Minibinder design against a DUF1934 domain-containing protein

The starting design is a 69-residue minibinder with two helices, an arginine-rich N-terminal loop and a hydrophobic C-terminal tail. Its target is a DUF1934 domain-containing protein from a Clostridiales bacterium.

Target sequence: MMEKAKISIKGRQFFEGGDDEVELITDGEFGREGTDYVISYDETEMTGMQGAKTTIRVTKDNTVTLHRSGGAGSAMIFEPGRRSQCHYEVEGGAGLMMTVGSTRVINRLSKAGGSLFVDYKLEIMGELMSKNNFLIKVENGGMTNA

Starting design: RRRRRRFEQDIKNEEEFARTIRRAQELQRILREADEDDDSEEYRRIRREFRQDLDAIFYYLVNYYYIFI

Predicted structure:
Amino acid sequence: MMEKAKISIKGRQFFEGGDDEVELITDGEFGREGTDYVISYDETEMTGMQGAKTTIRVTKDNTVTLHRSGGAGSAMIFEPGRRSQCHYEVEGGAGLMMTVGSTRVINRLSKAGGSLFVDYKLEIMGELMSKNNFLIKVENGGMTNA
Amino acid sequence: RRRRRRFEQDIKNEEEFARTIRRAQELQRILREADEDDDSEEYRRIRREFRQDLDAIFYYLVNYYYIFI
Repeated sequence: MMEKAKISIKGRQFFEGGDDEVELITDGEFGREGTDYVISYDETEMTGMQGAKTTIRVTKDNTVTLHRSGGAGSAMIFEPGRRSQCHYEVEGGAGLMMTVGSTRVINRLSKAGGSLFVDYKLEIMGELMSKNNFLIKVENGGMTNA
Repeated sequence: RRRRRRFEQDIKNEEEFARTIRRAQELQRILREADEDDDSEEYRRIRREFRQDLDAIFYYLVNYYYIFI
């Protein structure tokens, strides 16, 4: 059962020539499906993915999947200790395949919310482009019965 | 809160983005056909151009699409 939640996401990227940091705070949903935790929210104009719905799933083995549906769809898989591929399509028909590697996951989610930290590297065409991490915090917002 | 920029590449639109991807793919093909032991001036120049294209592609994605959460 998915419940309303406040989702806070802070992403950091480090690459040759600079770094970036983005923080998104949004309303979304959080819940459990089987042994998986599921986080869902709508993207905004700030992310360039306006109109897309992002779903993040975390397995008990700490495999994290991210799927965006709607406009430009994308899928990423973060498997600790494994290399995975992601594909991005942009308007105009161009597609881009990236490789995700060196994944490390710290899962502190529970039924009451919590946090998820993922650290990884991105490669394009076999070349390291960036070192990345994101921290997701989930608070069951306006549903507090204290 | 928005990202802080440290590297500026000038891909201005989706058409230029697509052309840069296609150029990078062509350069990669050339580099793959050359031996990894190749240390010629031409090989090094092509490798630099390839890396520059990858950096521009990556910066455009980070700047306009926020794809790395």

All structures and binding outcomes described here are computed, not measured.

The binder's first helix rests against target V90 and M125. Its second lays F50, L54, I57, F58 and L61 across a mostly hydrophobic surface that includes target L96, I124, M125 and M129, while binder R51 forms a salt bridge with target E127. The tail reaches target M98 and Y120. Substitutions always refer to the binder, and each round is compared with the current lead, initially the starting design.

Round 1. F58Y is expected to enhance affinity. In the second helix, phenylalanine lies against target F15, I124, M129 and S130. Tyrosine keeps the last three, trades F15 for L122 and hydrogen-bonds to target Q13 and S130. The site probably suits a ring whose hydroxyl can reach polar groups beside the hydrophobic surface. This variant becomes the current lead.

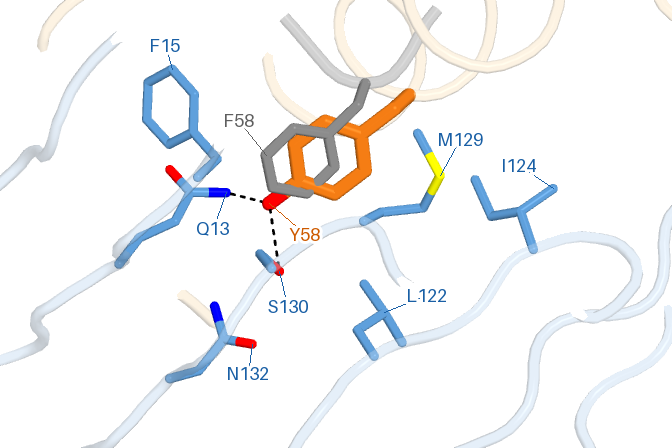
F58Y (old side chain gray, new orange) with target residues in blue, including Q13, L122, I124, M129 and S130. Dashes in these pictures mark polar contacts in a single prediction; only those that persist from model to model count as bonds in the text.

Round 2. R2D is computed to be strongly unfavorable. The N-terminal arginine rests on target M46, whereas aspartate finds no lasting partner and the binder shifts. A short, negative side chain may be a poor match for methionine and the acidic stretch nearby.

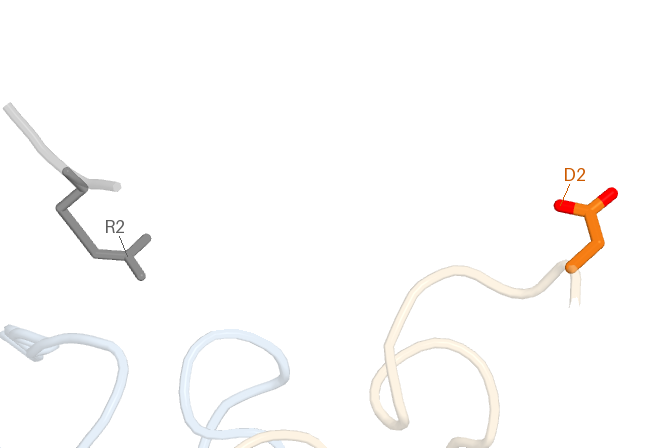
R2D, with the old binder overlaid on the new pose and no target residue near enough to draw.

Round 3. R5K leaves predicted affinity essentially unchanged. Arginine in this loop only grazes target F15 and D20, while lysine lies against D20 and makes a backbone hydrogen bond to it. The charge is conserved, and the added contact brings no evident benefit.

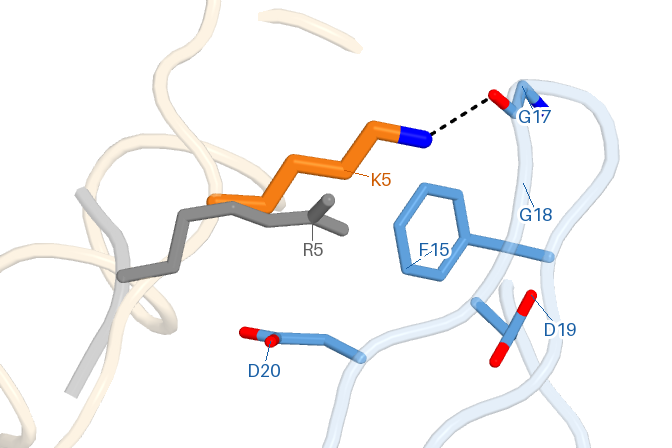
R5K beside target F15, D19 and D20.

Round 4. R2L, I21V and F50N together are expected to reduce affinity sharply. Leucine gives up the contact with target M46. In the first helix, valine keeps target V90 but exchanges L96 for G95, and in the second, asparagine loses phenylalanine's hold on target M125 and E127. The binder moves, and its A24, Q25 and Q28 lose contacts with M125. Lost hydrophobic packing is a plausible cause, though no single substitution can be blamed.

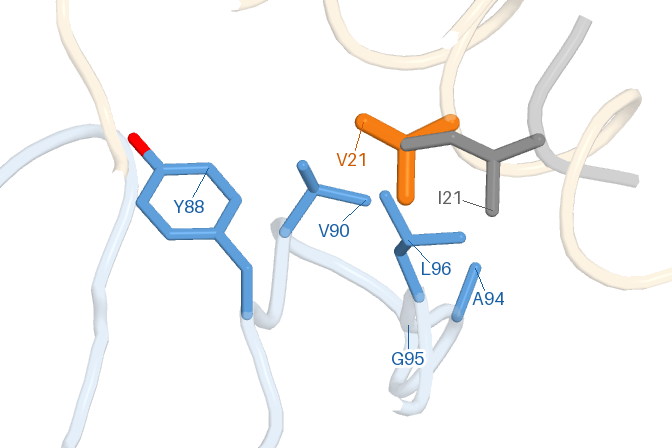
I21V near target V90, G95 and L96, with the old binder overlaid on the new pose.

Round 5. The combination of R2F, A24S and L61M is computed to be about neutral. Phenylalanine extends the contact at target M46 to V22, L24 and T47. Serine stays against target M125, and methionine adds target M98 to leucine's contact with L96. Meanwhile, the binder R47 salt bridge to target E127 and the binder Y58 hydrogen bond to target Q13 disappear, so gains and losses may cancel.

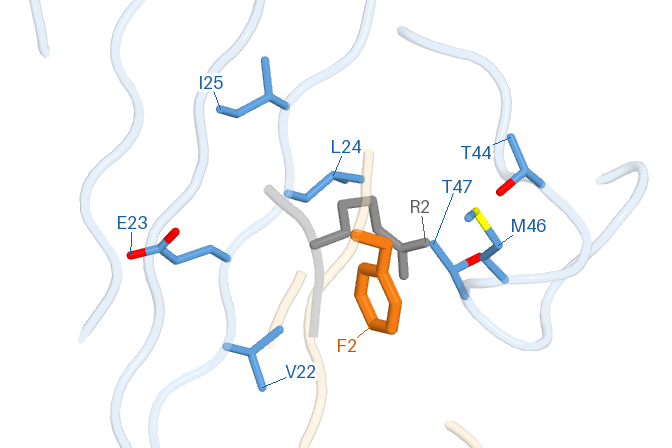
R2F among target V22, L24, M46 and T47.

Round 6. I21W is expected to reduce affinity. Isoleucine sits on target V90 and L96. Tryptophan keeps L96 but leaves V90 for I124 and M125, and binder I57 loses its own contact with L96. The large ring may crowd the space between the helices, a cost that new N-terminal salt bridges apparently do not repay.

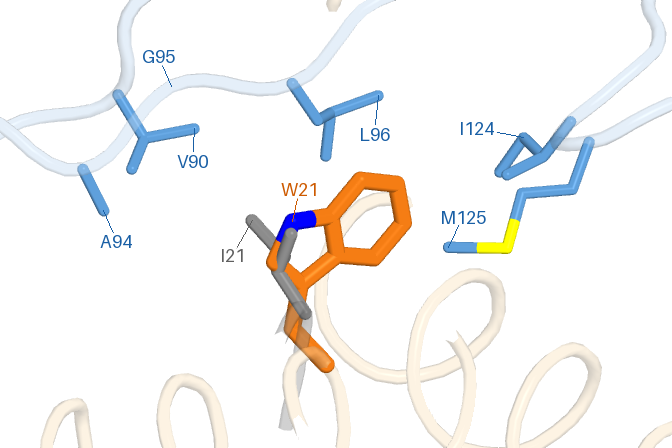
I21W with target V90, L96, I124 and M125.

Round 7. Y66L makes little difference to predicted affinity. The tail tyrosine covers target T47, G48 and M49 and makes a backbone hydrogen bond to target R68, while leucine merely brushes target Q13. The tyrosine's contacts therefore seem dispensable.

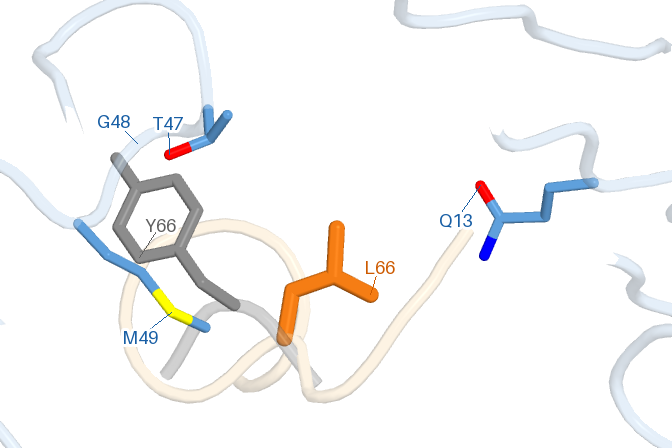
Y66L near target Q13, T47, G48 and M49.

Round 8. R47I, L61I and Y66M are computed to be highly unfavorable as a set. In the current lead, these positions supply a salt bridge to target E127, packing on target L96 and the tail contacts around target M49, respectively. The variant has no reliable modelled pose, so contacts cannot explain the result.

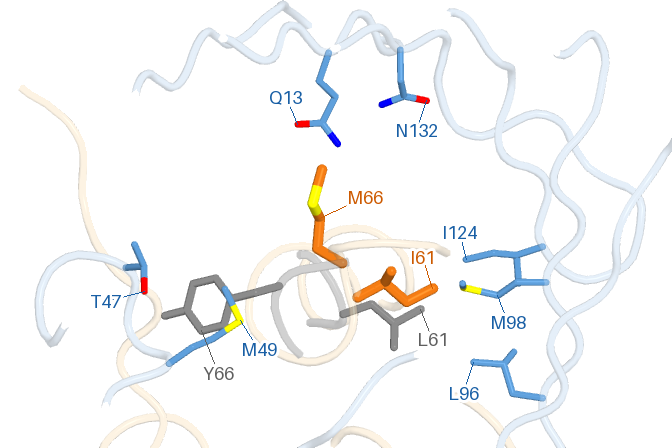
Y66M and L61I overlaid on the earlier design's pose, near target T47, M49, L96 and M98.

Round 9. With R4F, R51M and I57T, affinity is expected to fall steeply. Phenylalanine rests on target D20 and V22, where arginine only skims V22. Methionine still touches target E127 but loses arginine's salt bridge and its hydrogen bond to the target L128 backbone, and threonine loses isoleucine's contact with target L96. The first helix slips from target M125. Either loss in the second helix could contribute.

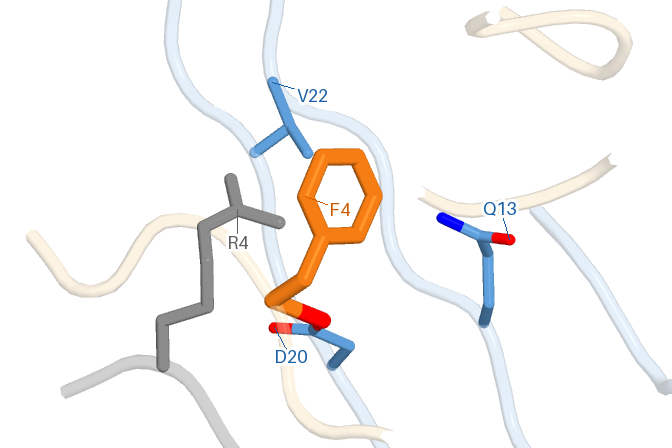
R4F near target Q13, D20 and V22, with the old binder overlaid on the new pose.

Round 10. R5N, F68Y and I69Q are jointly computed to be unfavorable. All three original residues touch the target only lightly. Asparagine makes no stable contact, and glutamine trades a glancing contact with target Y120 for one with V22. Tyrosine leaves the area around target R68 to meet I9 and hydrogen-bond to Y41. The pose changes, perhaps because the tail is redirected, but the individual effects are unresolved.

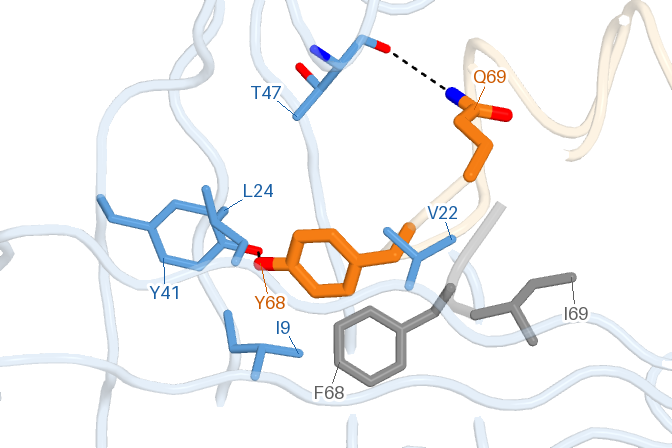
F68Y and I69Q near target I9, V22 and Y41, with the old binder overlaid on the new pose.

Round 11. A large reduction in affinity is expected from R5W, I57Y and V62S. They replace light contacts with target F15 and D20 at position 5, packing on target L96 at 57, and a slight touch of target Q13 at 62. No dependable pose emerges. Tyrosine might be too bulky at 57, but this round cannot establish that.

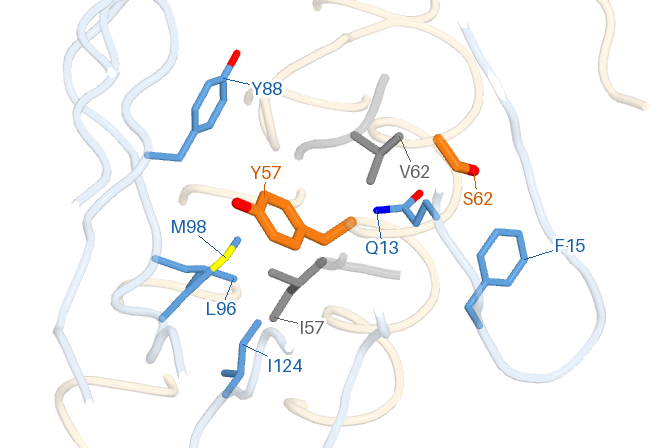
I57Y and V62S with target Q13, F15, L96 and I124.

Round 12. I57H is computed to be very unfavorable. Histidine fails to keep isoleucine's contact with target L96. As the binder shifts, its I21 also leaves L96, and its A24 and Q25 leave target M125. This single substitution suggests that an aliphatic residue at 57 helps seat both helices, consistent with the sets containing threonine and tyrosine.

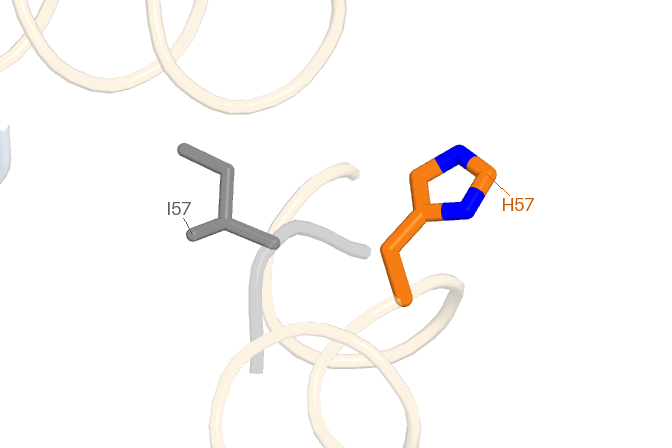
I57H, with the old binder overlaid on the new pose and no target residue within drawing range.

Round 13. F68D has no appreciable effect on predicted affinity. Phenylalanine loosely touches target L66, R68, M76 and Y120, whereas aspartate makes a backbone hydrogen bond to R68. The ring appears to contribute little that cannot be replaced.

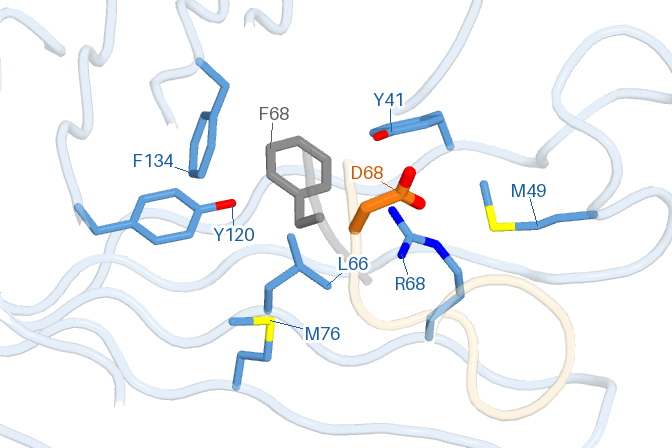
F68D near target L66, R68, M76 and Y120.

Round 14. Predicted affinity holds steady with Y66H. Histidine preserves tyrosine's contacts and adds a hydrogen bond to the target T47 backbone, while binder R51 loses its salt bridge to target E127. As with leucine, the side chain at 66 seems to matter little.

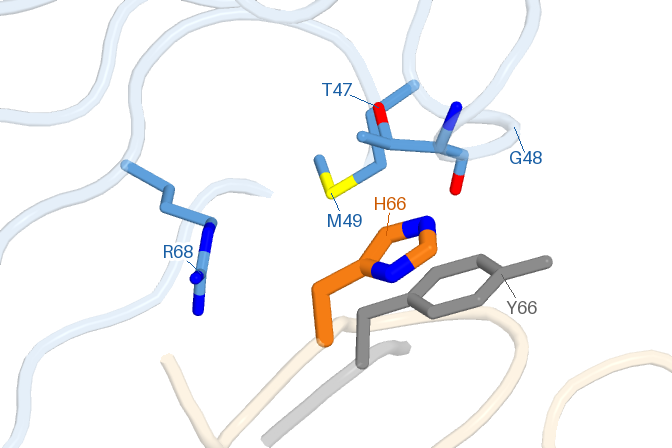
Y66H beside target T47, G48, M49 and R68.

Round 15. I57M is computed to be roughly neutral. Methionine keeps isoleucine's contact with target L96, although binder L61 loses its own and binder Y58 loses its hydrogen bond to target Q13. A flexible, nonpolar chain can apparently stand in here.

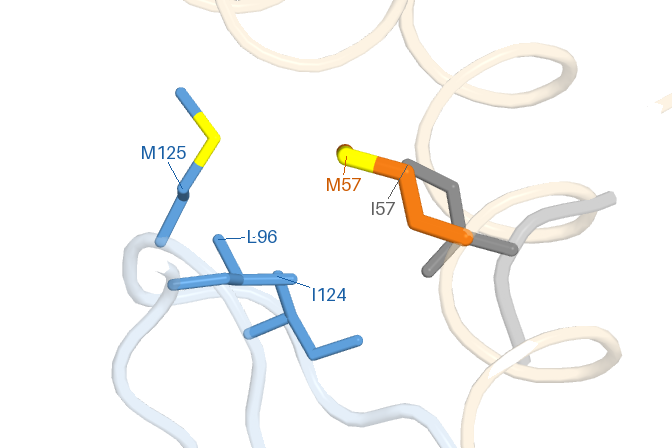
I57M with target L96, I124 and M125.

Round 16. D55L, Y66G and F68T together are expected to enhance affinity. Leucine, like aspartate, only skims target M129, and it also brushes target E16. Binder R51 loses its packing on M129 but gains a salt bridge to E16, possibly helped by removal of the nearby negative charge. Glycine sheds tyrosine's packing, keeps the backbone hydrogen bond to target R68 and adds one to target S74. Threonine replaces loose contacts with packing and a hydrogen bond at target Q13, plus a backbone bond to R68. Smaller residues may let the tail lie closer, though the credit belongs to the set. All three are carried into the current lead.

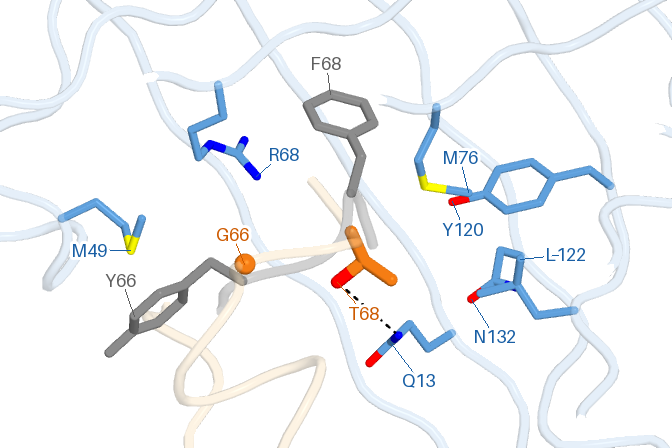
F68T and Y66G near target Q13, M49 and R68.

Round 17. T68Y is computed to be unfavorable. Tyrosine abandons threonine's bonds to target Q13 and R68, instead touching I9, V22, E43, T47 and M49 and hydrogen-bonding to Y41 and E43. Binder F17 loses target L96, and binder Y65 loses target A72. Despite its broader contacts, tyrosine may pull the tail out of place, as suspected in round 10.

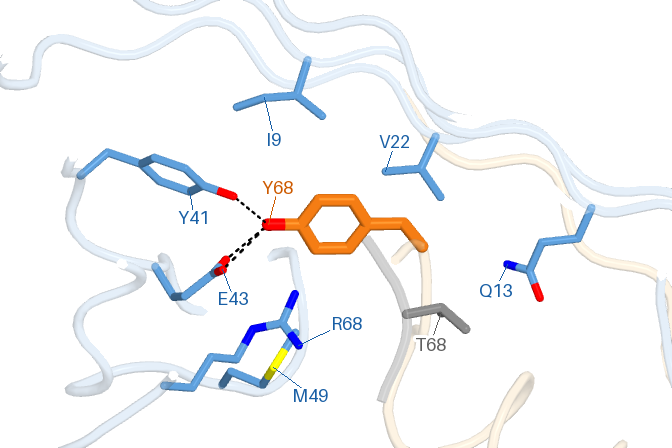
T68Y among target I9, Q13, Y41, E43 and R68.

The best design is that of round 16, carrying D55L, F58Y, Y66G and F68T. It has a confidently modelled interface and is expected to bind much more strongly than the starting design.

Final design: RRRRRRFEQDIKNEEEFARTIRRAQELQRILREADEDDDSEEYRRIRREFRQDLLAIYYYLVNYYGITI

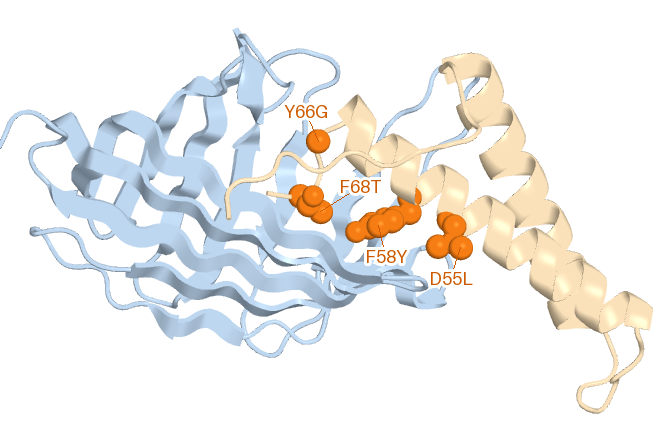
The final complex, with the target pale blue, the binder pale orange and side chains that differ from the start as orange spheres.

For this target, the predictions favor a hydrophobic core with polar anchors at its edges. Binder F17, I21, I57 and L61 cover the patch around target V90 and L96, while A24, Q25, Q28, F50 and L54 surround target M125. The clearest preferences are isoleucine or methionine at 57, isoleucine over tryptophan at 21, and tyrosine at 58 to reach target Q13 and S130. Binder R47 and R51 complement target E127, with R51 also reaching E16, although neither is tested alone. In the tail, the predictions favor glycine at 66 and threonine at 68, bonded to target R68, S74 and Q13, in combination with leucine at 55. They argue against histidine at 57, aspartate at 2, tyrosine at 68 and sets of substitutions that draw the first helix off target M125.